An antibody Fv against a Bradyrhizobium DUF465 domain-containing protein

The target is a DUF465 domain-containing protein from Bradyrhizobium, and the sequence used may be just one domain of it. Its site is mostly helical, with hydrophobic side chains set among charged ones. All structures and binding effects here are predicted from computer-generated models, and none is measured.

Target sequence: MSSKIEQTASEIADIRLLVQRLRRVEAWRRKRFERAIQELDREKTVLDRSKVIRIAQLYTAVSVRRKAIEAGVVKP

Starting Fv: VH: EVQLQQSGAELVKPGASVKLSCKASGYTFTDYRMHWVKQRPGRGLEWIGRIYPGDGYTKYNEKFKSKATLTVDKPSSTAYMQLSSLTSEDSAVYYCARFNLPYLFAIDYWGQGTTLTVSS VL: QAVVTQESALTTSPGETVTLTCRSSTGAVLEGYLANWVQEKPDHLFTGLIGGTSDRVPGVPARFSGSLIGNKAALTITGAQTEDEAIYFCALFYSSTWVFGGGTKLTVL

Predicted complex (target, then binder):
């Protein structure tokens, strides 16, 4: 049967802490992404499209990783 | 509960102007951008522009810059779109739609549409 | 000006998984394009489904998901239902402006 079912209490606690840390990083990157889009929408000259794309990709990467760990698809 | 109630159908003559309205309820009107979209049969959707009710800041699709003017009335939570120098090409259904920038990047709620018919 | 291209029509059956795509004439669709998916049902009833590529609007059924696949934005309906028969539009964000695709008519038989 799946090895995820047989995980120890210590391993479960470690996964929970990792998810908690990833959620904090995810939240911070989401807010940066929201601000970047607001600045681009206001046509500010300092922020360009390539920077916004990188900000979006950083958020997406942590969000995808956090979701995969919560679903048991990827080991920490 | 978010609702966008648009004004009733309009039948107008070429060369006239019309002002369409979109009354918002169920959320803080000044926190969200309002978009306007044109739909003609068989031609899909065209983005006209958007306005931020908090300060009146607007952005238009270049195609509609000389056609449409977007405004808001904050006390009544109502967005307006004025269309000028009407021609038969302006006959369409027009929608207002809320863009949820603060929390989603989604055009999440839509009005029911206003049918404009320009006919001599 | 950018052109956003979608399949004109797709047919599926109840319980099937179907994927609709959204291509930009400018190249690969990236996360910063904020891909949106909107559903139109027959009485001009428009409902936002997805924004920011993959953010589901609250109240939208979990069978709807958004992603980037290859160079395109994608809407996937996992286990299509008869009430999902509709026209689906995507919209992409270009530096402060939006462009809608031509829409995909989804038939569920």
């Amino acid at each position: 049967m799946s090895s995820k079912i047989e995980q120890t209490a210590s391993e479960i606690a470690d996964i929970r802490l990792l998810v908690q840390r990833l959620r904090r990083v995810e939240a911070w990157r989401r807010k940066r992404f929201e601000r970047a889009i607001q600045e681009l929408d206001r046509e500010k000259t300092v922020l360009d499209r390539s920077k916004v794309i990188r900000i979006a990709q950083l958020y997406t990467a942590v969000s995808v990783r956090r979701k995969a760990i919560e679903a048991g698809v990827v080991k920490p | 509960e978010v609702q966008l109630q648009q004004s009733g159908a309009e039948l107008v003559k070429p060369g006239a102007s019309v002002k369409l309205s979109c009354k918002a309820s169920g959320y803080t009107f000044t926190d969200y951008r309002m978009h306007w979209v044109k739909q003609r049969p068989g031609r899909g959707l065209e983005w006209i522009g958007r306005i931020y009710p908090g300060d009146g800041y607007t952005k238009y699709n270049e195609k509609f810059k000389s056609k449409a003017t977007l405004t808001v009335d904050k006390p009544s939570s109502t967005a307006y779109m004025q269309l000028s120098s009407l021609t038969s090409e302006d006959s369409a259904v027009y929608y207002c739609a809320r863009f949820n920038l603060p929390y989603l990047f989604a055009i999440d709620y839509w009005g029911q549409g206003t049918t404009l018919t320009v006919s001599s | 000006q950018a052109v956003v291209t979608q399949e004109s029509a797709l047919t599926t059956s109840p319980g099937e998984t179907v994927t609709l795509t959204c291509r930009s004439s400018t190249g690969a669709v990236l996360e910063g394009y904020l891909a949106n998916w909107v559903q139109e049902k027959p009485d001009h009833l428009f409902t936002g489904l997805i924004g920011g590529t993959s953010d589901r609007v609250p109240g939208v059924p979990a069978r709807f998901s958004g992603s980037l696949i290859g160079n395109k934005a994608a809407l996937t309906i996992t286990g299509a239902q008869t009430e999902d028969e509709a026209i689906y539009f995507c919209a992409l964000f270009y530096s402060s402006t939006w462009v809608f695709g031509g829409g995909t008519k989804l038939t569920v038989l």

Numbering is sequential along each chain. Fv residues are labelled VH or VL, and all others belong to the target. At the start, CDR-H1 and CDR-H2 meet the charged Asp41, Arg42 and Glu43, while CDR-H3 and the VL loops cover Phe33, Ile37 and their neighbours. Each variant is built on and compared with the best design so far, called the template.

With VH Lys59 to Met, the modelled interface is far worse than the template's. This CDR-H2 lysine lies against Glu43 and forms a salt bridge with it. Methionine has similar reach but no charge, and the variant cannot be placed reliably on the target, which suggests that the charge pair matters.

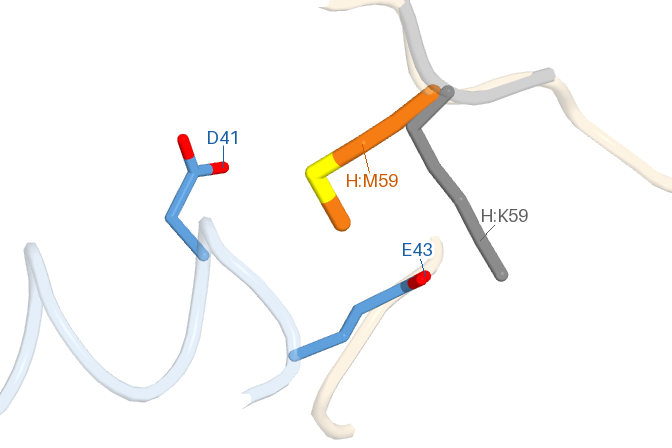
VH Lys59 to Met, laid onto the template's pose near Asp41 and Glu43, with the old side chain gray, the new one orange and target residues blue. Only one of the repeated predictions is pictured each time, with dashes for its possible hydrogen bonds; some don't hold up in repeat predictions, and the text doesn't count them.

Introduced into CDR-L3, VL Tyr94 to Glu lowers the predicted affinity. The tyrosine only grazes Arg49, and although glutamate could in principle pair with an arginine, no dependable pose emerges. That slight contact does not explain the loss.

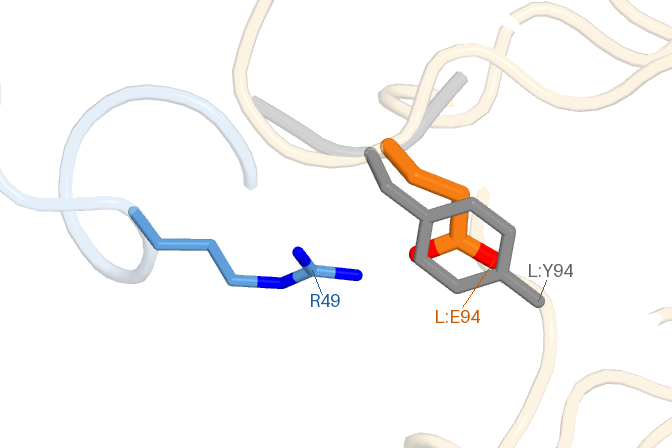
VL Tyr94 to Glu, shown with Arg49.

For the variant combining VH Lys59 to His and VL Ser96 to Arg, computed affinity declines sharply. Both original residues contact Glu43, the lysine through its salt bridge and the CDR-L3 serine through a hydrogen bond. Histidine is shorter than lysine and mostly neutral, while arginine may be too large for the serine's place. The binding mode becomes uncertain, and the two effects cannot be separated.

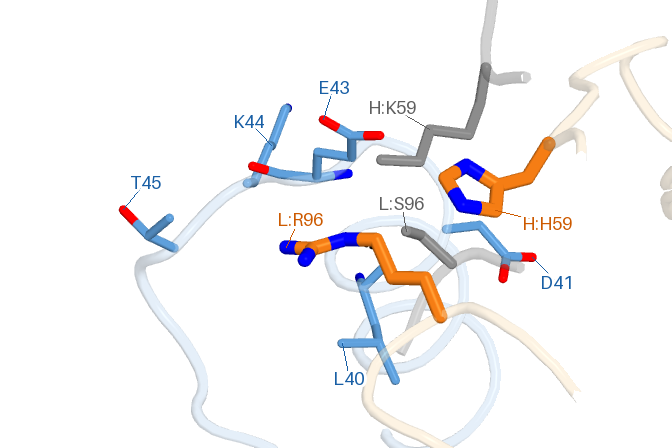
VL Ser96 to Arg and VH Lys59 to His, near Leu40, Asp41 and Glu43.

Set against the template, VH Arg33 to Asn with VH Phe105 to Trp is predicted to be far worse. In CDR-H1, VH Arg33 forms a salt bridge with Asp41, despite the like charge of Arg42 nearby. In CDR-H3, VH Phe105 rests on Arg30, Phe33, Glu34 and Ile37. The variant has no well-defined pose, and either the missing charge or the larger ring could be responsible.

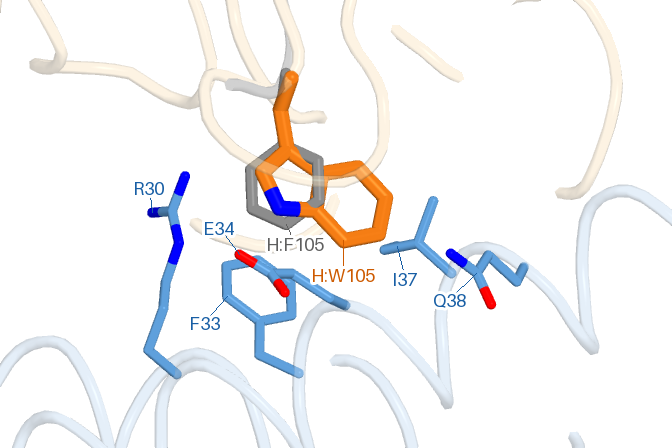
VH Phe105 to Trp, laid onto the template's pose beside Arg30, Phe33, Glu34 and Ile37.

One would expect the variant with VH Pro102 to Asn and VL Gly32 to Phe to bind more tightly than the template. The proline only brushes Glu34 and Gln38, whereas asparagine hydrogen-bonds to Gln38. In CDR-L1, a glycine that scarcely reaches Ala56 gives way to a ring lying against Phe33, Arg49, Val52 and Ile53.

Nearby, VL Leu30 leaves Ile53, VL Glu31 trades Ala56 and Thr60 for Phe33, and VL Ser95 gains a backbone hydrogen bond with Asp41. Covering the hydrophobic patch is a plausible source of the gain, though neither replacement is tested alone. This variant becomes the template.

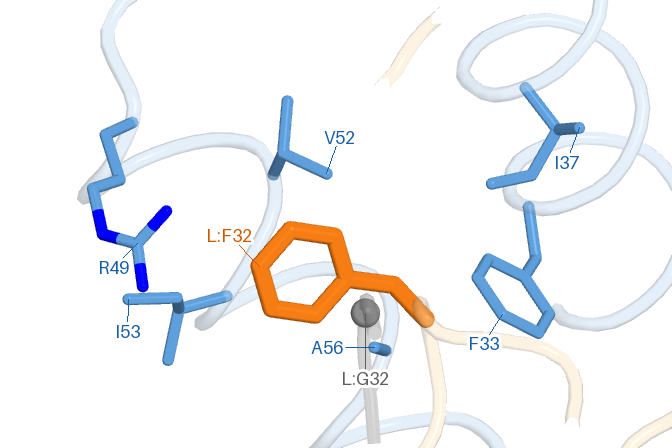
VL Gly32 to Phe, among Phe33, Ile37, Arg49, Val52 and Ile53.

With VH Tyr103 to Arg and VH Phe105 to Gly, the computed interface is much poorer than the template's. VH Tyr103 makes a backbone hydrogen bond to Arg30, so arginine here may bring like charges together. Glycine removes the whole ring that covers the helix from Arg30 to Ile37. Either could explain why the model finds no convincing placement.

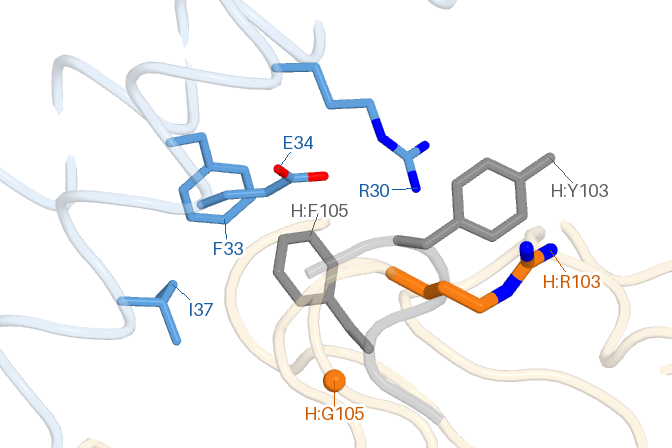
VH Phe105 to Gly and VH Tyr103 to Arg, facing Arg30, Phe33, Glu34 and Ile37.

Introduced together into CDR-H3, VH Leu101 to Tyr and VH Tyr103 to Asp reduce the predicted affinity. The new tyrosine keeps the leucine's packing on Ile37, Gln38 and Asp41 and adds hydrogen bonds with the last two. The aspartate retains the backbone bond to Arg30 but forms no salt bridge. VH Asn102 loses its bond to Gln38, and VL Ser95 swaps its backbone bond with Asp41 for a bond to Arg49. The new polar contacts may not repay those lost and the cost of shedding water.

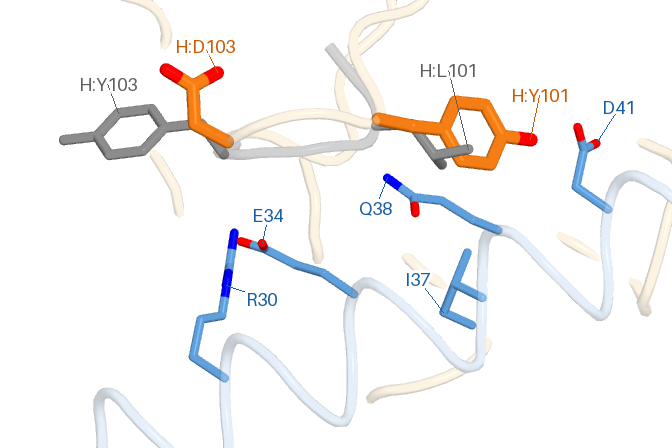
VH Leu101 to Tyr and VH Tyr103 to Asp, with Arg30, Ile37, Gln38 and Asp41.

For VH Asp55 to Glu combined with VL Ser96 to Asp, modelled affinity falls steeply. VH Asp55, in CDR-H2, forms a salt bridge with Arg42, and glutamate keeps the charge but lengthens the side chain. VL Ser96 sits against Asp41 and Glu43, where another acid would probably be repelled. No reliable pose results, so the altered reach cannot be ruled out as a cause either.

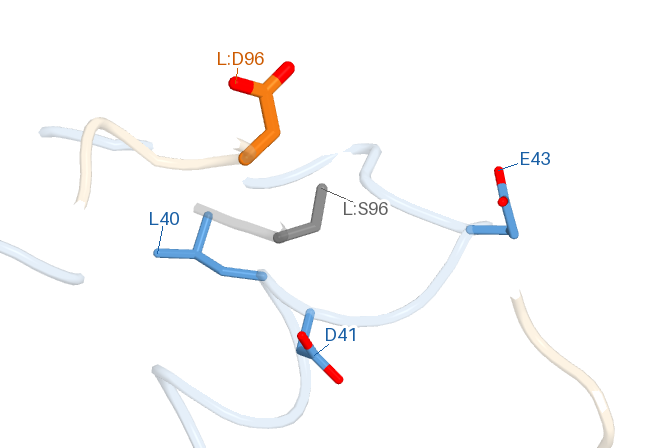
VL Ser96 to Asp, next to Leu40, Asp41 and Glu43.

Compared with the template, VL Phe93 to Trp is predicted to bind about equally well. The larger CDR-L3 ring keeps Ile37 and Asp41 and also reaches Leu40, while VH Lys59 gains a hydrogen bond to the Asp41 backbone. However, VL Leu34 leaves Phe33, and VL Ser95 and VL Ser96 lose their bonds to Asp41 and Glu43, respectively. Gains and losses appear to cancel, and the template is unchanged.

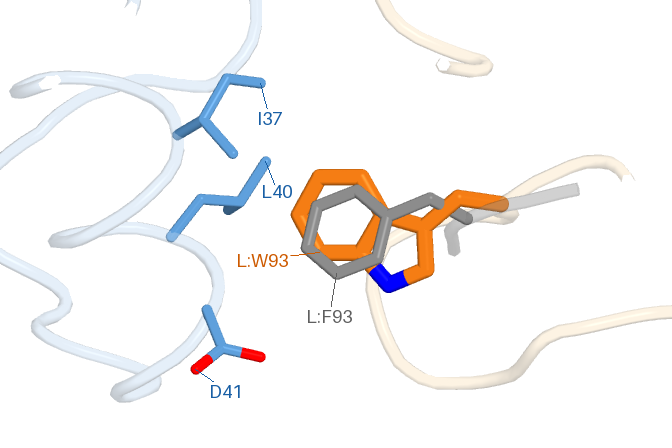
VL Phe93 to Trp, beside Ile37, Leu40 and Asp41.

The variant with VL Glu31 to Thr and VL Ser95 to Pro is expected to hold the target more tightly. Where the glutamate rests only on Phe33, threonine also touches Ala56 and hydrogen-bonds to Thr60, suiting a partly polar surface. Proline has no backbone NH, and it exchanges the serine's backbone bond with Asp41 for packing on Leu40 and Arg49.

VL Phe32 moves off Phe33 and picks up Ile37 and Leu40, and VH Lys59 bonds to the Asp41 backbone. VL Phe93 loosens from Asp41, and VL Ser96 loses its bond to Glu43. Fuller hydrophobic coverage may outweigh these losses, and both replacements are carried into the new template.

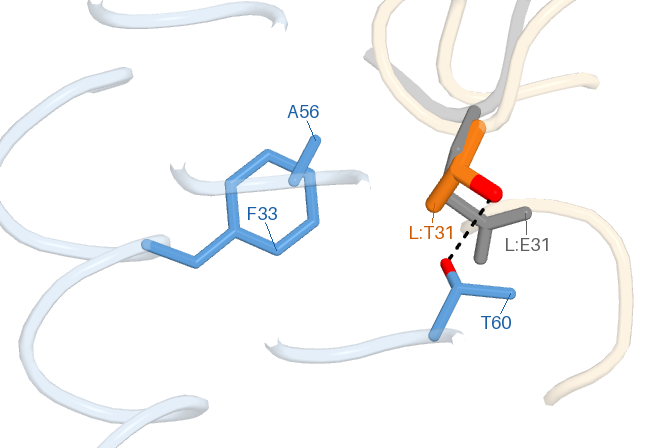
VL Glu31 to Thr, with Phe33, Ala56 and Thr60.

With VH Phe105 to Tyr alone, the predicted interface is far worse than the template's. The ring keeps Ile37 but gives up Arg30, Phe33 and Glu34, instead meeting Asp41 and hydrogen-bonding to it. VH Asn102 also loses its bond to Gln38. The added hydroxyl seems to draw the ring out of its seat, at a cost the new bond does not cover.

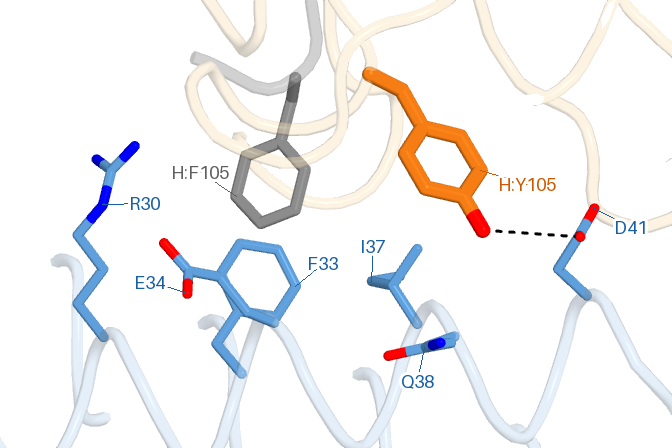
VH Phe105 to Tyr, shown with Arg30, Phe33, Glu34, Ile37 and Asp41.

Pairing VH Arg33 to Met with VH Phe105 to Tyr gives a greatly reduced computed affinity. Methionine cannot form the salt bridge and hardly reaches Asp41, while the tyrosine holds only Ile37. The Fv shifts, losing the packing of VH Lys59 on Glu43 and the bonds from VH Asn102 to Gln38 and VH Tyr103 to Arg30. Since the tyrosine is costly by itself, the methionine's share is unclear.

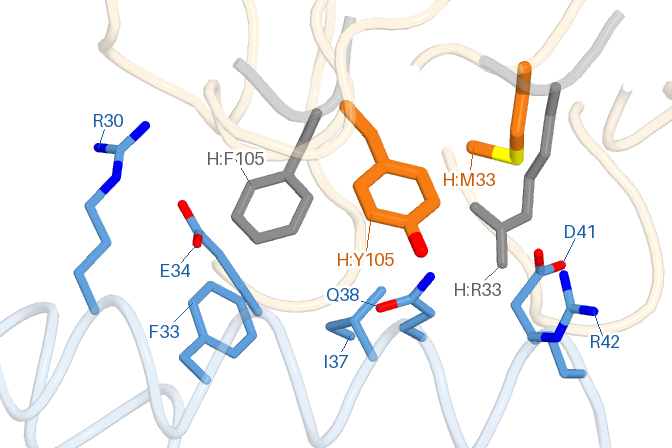
VH Phe105 to Tyr and VH Arg33 to Met, near Phe33, Ile37, Asp41 and Arg42.

For VL Phe93 to Trp, now on the template containing VL Thr31 and VL Pro95, predicted affinity improves. Here the phenylalanine only skims Ile37 and Asp41, whereas tryptophan sits against both and against Leu40. Only the bond from VH Tyr57 to the Arg42 backbone is lost. The serine bonds that this replacement cost earlier are already gone, which may explain the different result. This variant becomes the template.

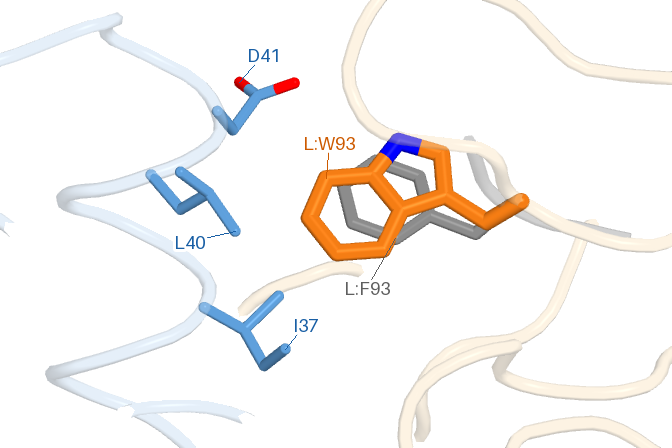
VL Phe93 to Trp in the later template, with Ile37, Leu40 and Asp41.

Relative to the template, VH Asp31 to Ser comes out about equivalent in the prediction. Neither side chain keeps a steady contact with the target, so this CDR-H1 charge appears to matter little. The replacement is not carried forward.

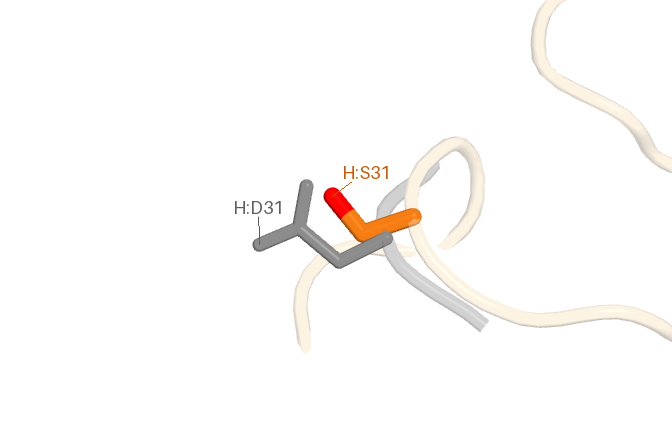
VH Asp31 to Ser, with no target residue close enough to draw.

One would expect the VL Leu34 to Met variant to bind more weakly. The CDR-L1 leucine lies against both Phe33 and Ile37, but methionine keeps only Ile37. A branched side chain probably fills this space better than a slender, flexible one.

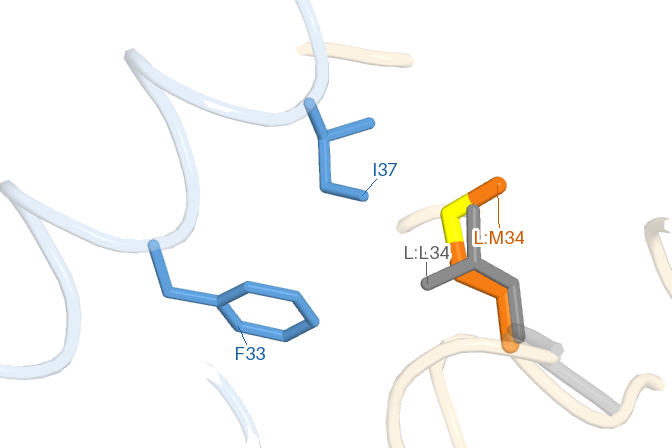
VL Leu34 to Met, facing Phe33 and Ile37.

With VH Leu101 to Thr and VL Thr31 to Trp, the modelled interface falls far short of the template's. The shorter threonine at VH position 101 loses the packing on Ile37, Gln38 and Asp41 and makes only a backbone hydrogen bond with Gln38. The tryptophan rests on Thr60 but forfeits the hydrogen bond there, along with the contacts to Phe33 and Ala56. VL Phe32 also leaves Arg49. Both positions lose packing, so both may contribute.

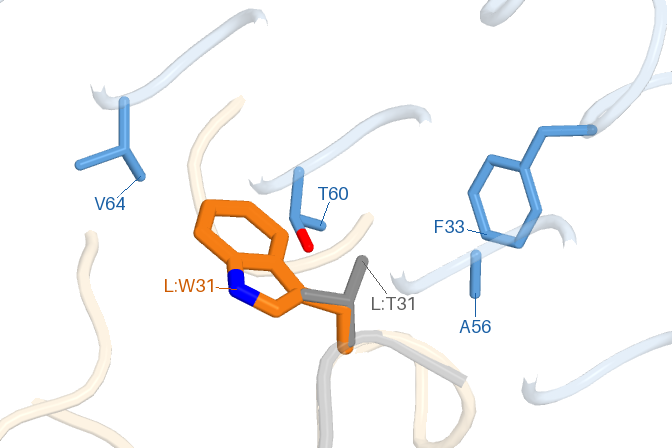
VL Thr31 to Trp, near Phe33, Ala56, Thr60 and Val64.

The best design overall carries VH Pro102 to Asn, VL Glu31 to Thr, VL Gly32 to Phe, VL Phe93 to Trp and VL Ser95 to Pro. It is predicted to bind far better than the starting Fv, with moderate confidence in its modelled interface.

Final Fv: VH: EVQLQQSGAELVKPGASVKLSCKASGYTFTDYRMHWVKQRPGRGLEWIGRIYPGDGYTKYNEKFKSKATLTVDKPSSTAYMQLSSLTSEDSAVYYCARFNLNYLFAIDYWGQGTTLTVSS VL: QAVVTQESALTTSPGETVTLTCRSSTGAVLTFYLANWVQEKPDHLFTGLIGGTSDRVPGVPARFSGSLIGNKAALTITGAQTEDEAIYFCALWYPSTWVFGGGTKLTVL

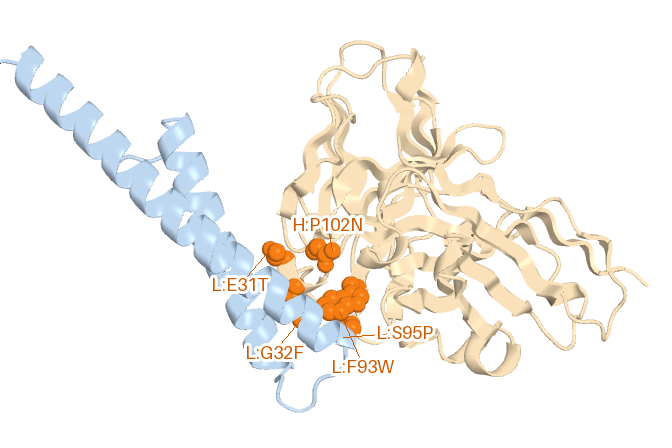
The final complex, with the target pale blue, the Fv pale orange and side chains that differ from the start as orange spheres.

The predictions favor close hydrophobic packing over Phe33, Ile37, Leu40, Val52 and Ile53. This comes from phenylalanine at VH 105 and VL 32, leucine at VH 101 and VL 34, and proline at VL 95, with tryptophan at VL 93 helping in the design that has VL Thr31 and VL Pro95. The small, polar VL Thr31 suits the edge by Thr60.

They also favor keeping the charge pairs: VH Arg33, VH Arg50 and VH Lys59 facing Asp41 and Glu43, and VH Asp55 and VL Asp55 facing Arg42 and Arg30, respectively. Of these, only VH Lys59 is tested alone. The changes to avoid are removing that lysine's charge, adding a hydroxyl to VH Phe105, and placing methionine at VL 34 or glutamate at VL 94. On evidence from paired replacements only, a charged residue at VL 96 or a bulky one at VL 31 also looks unfavorable.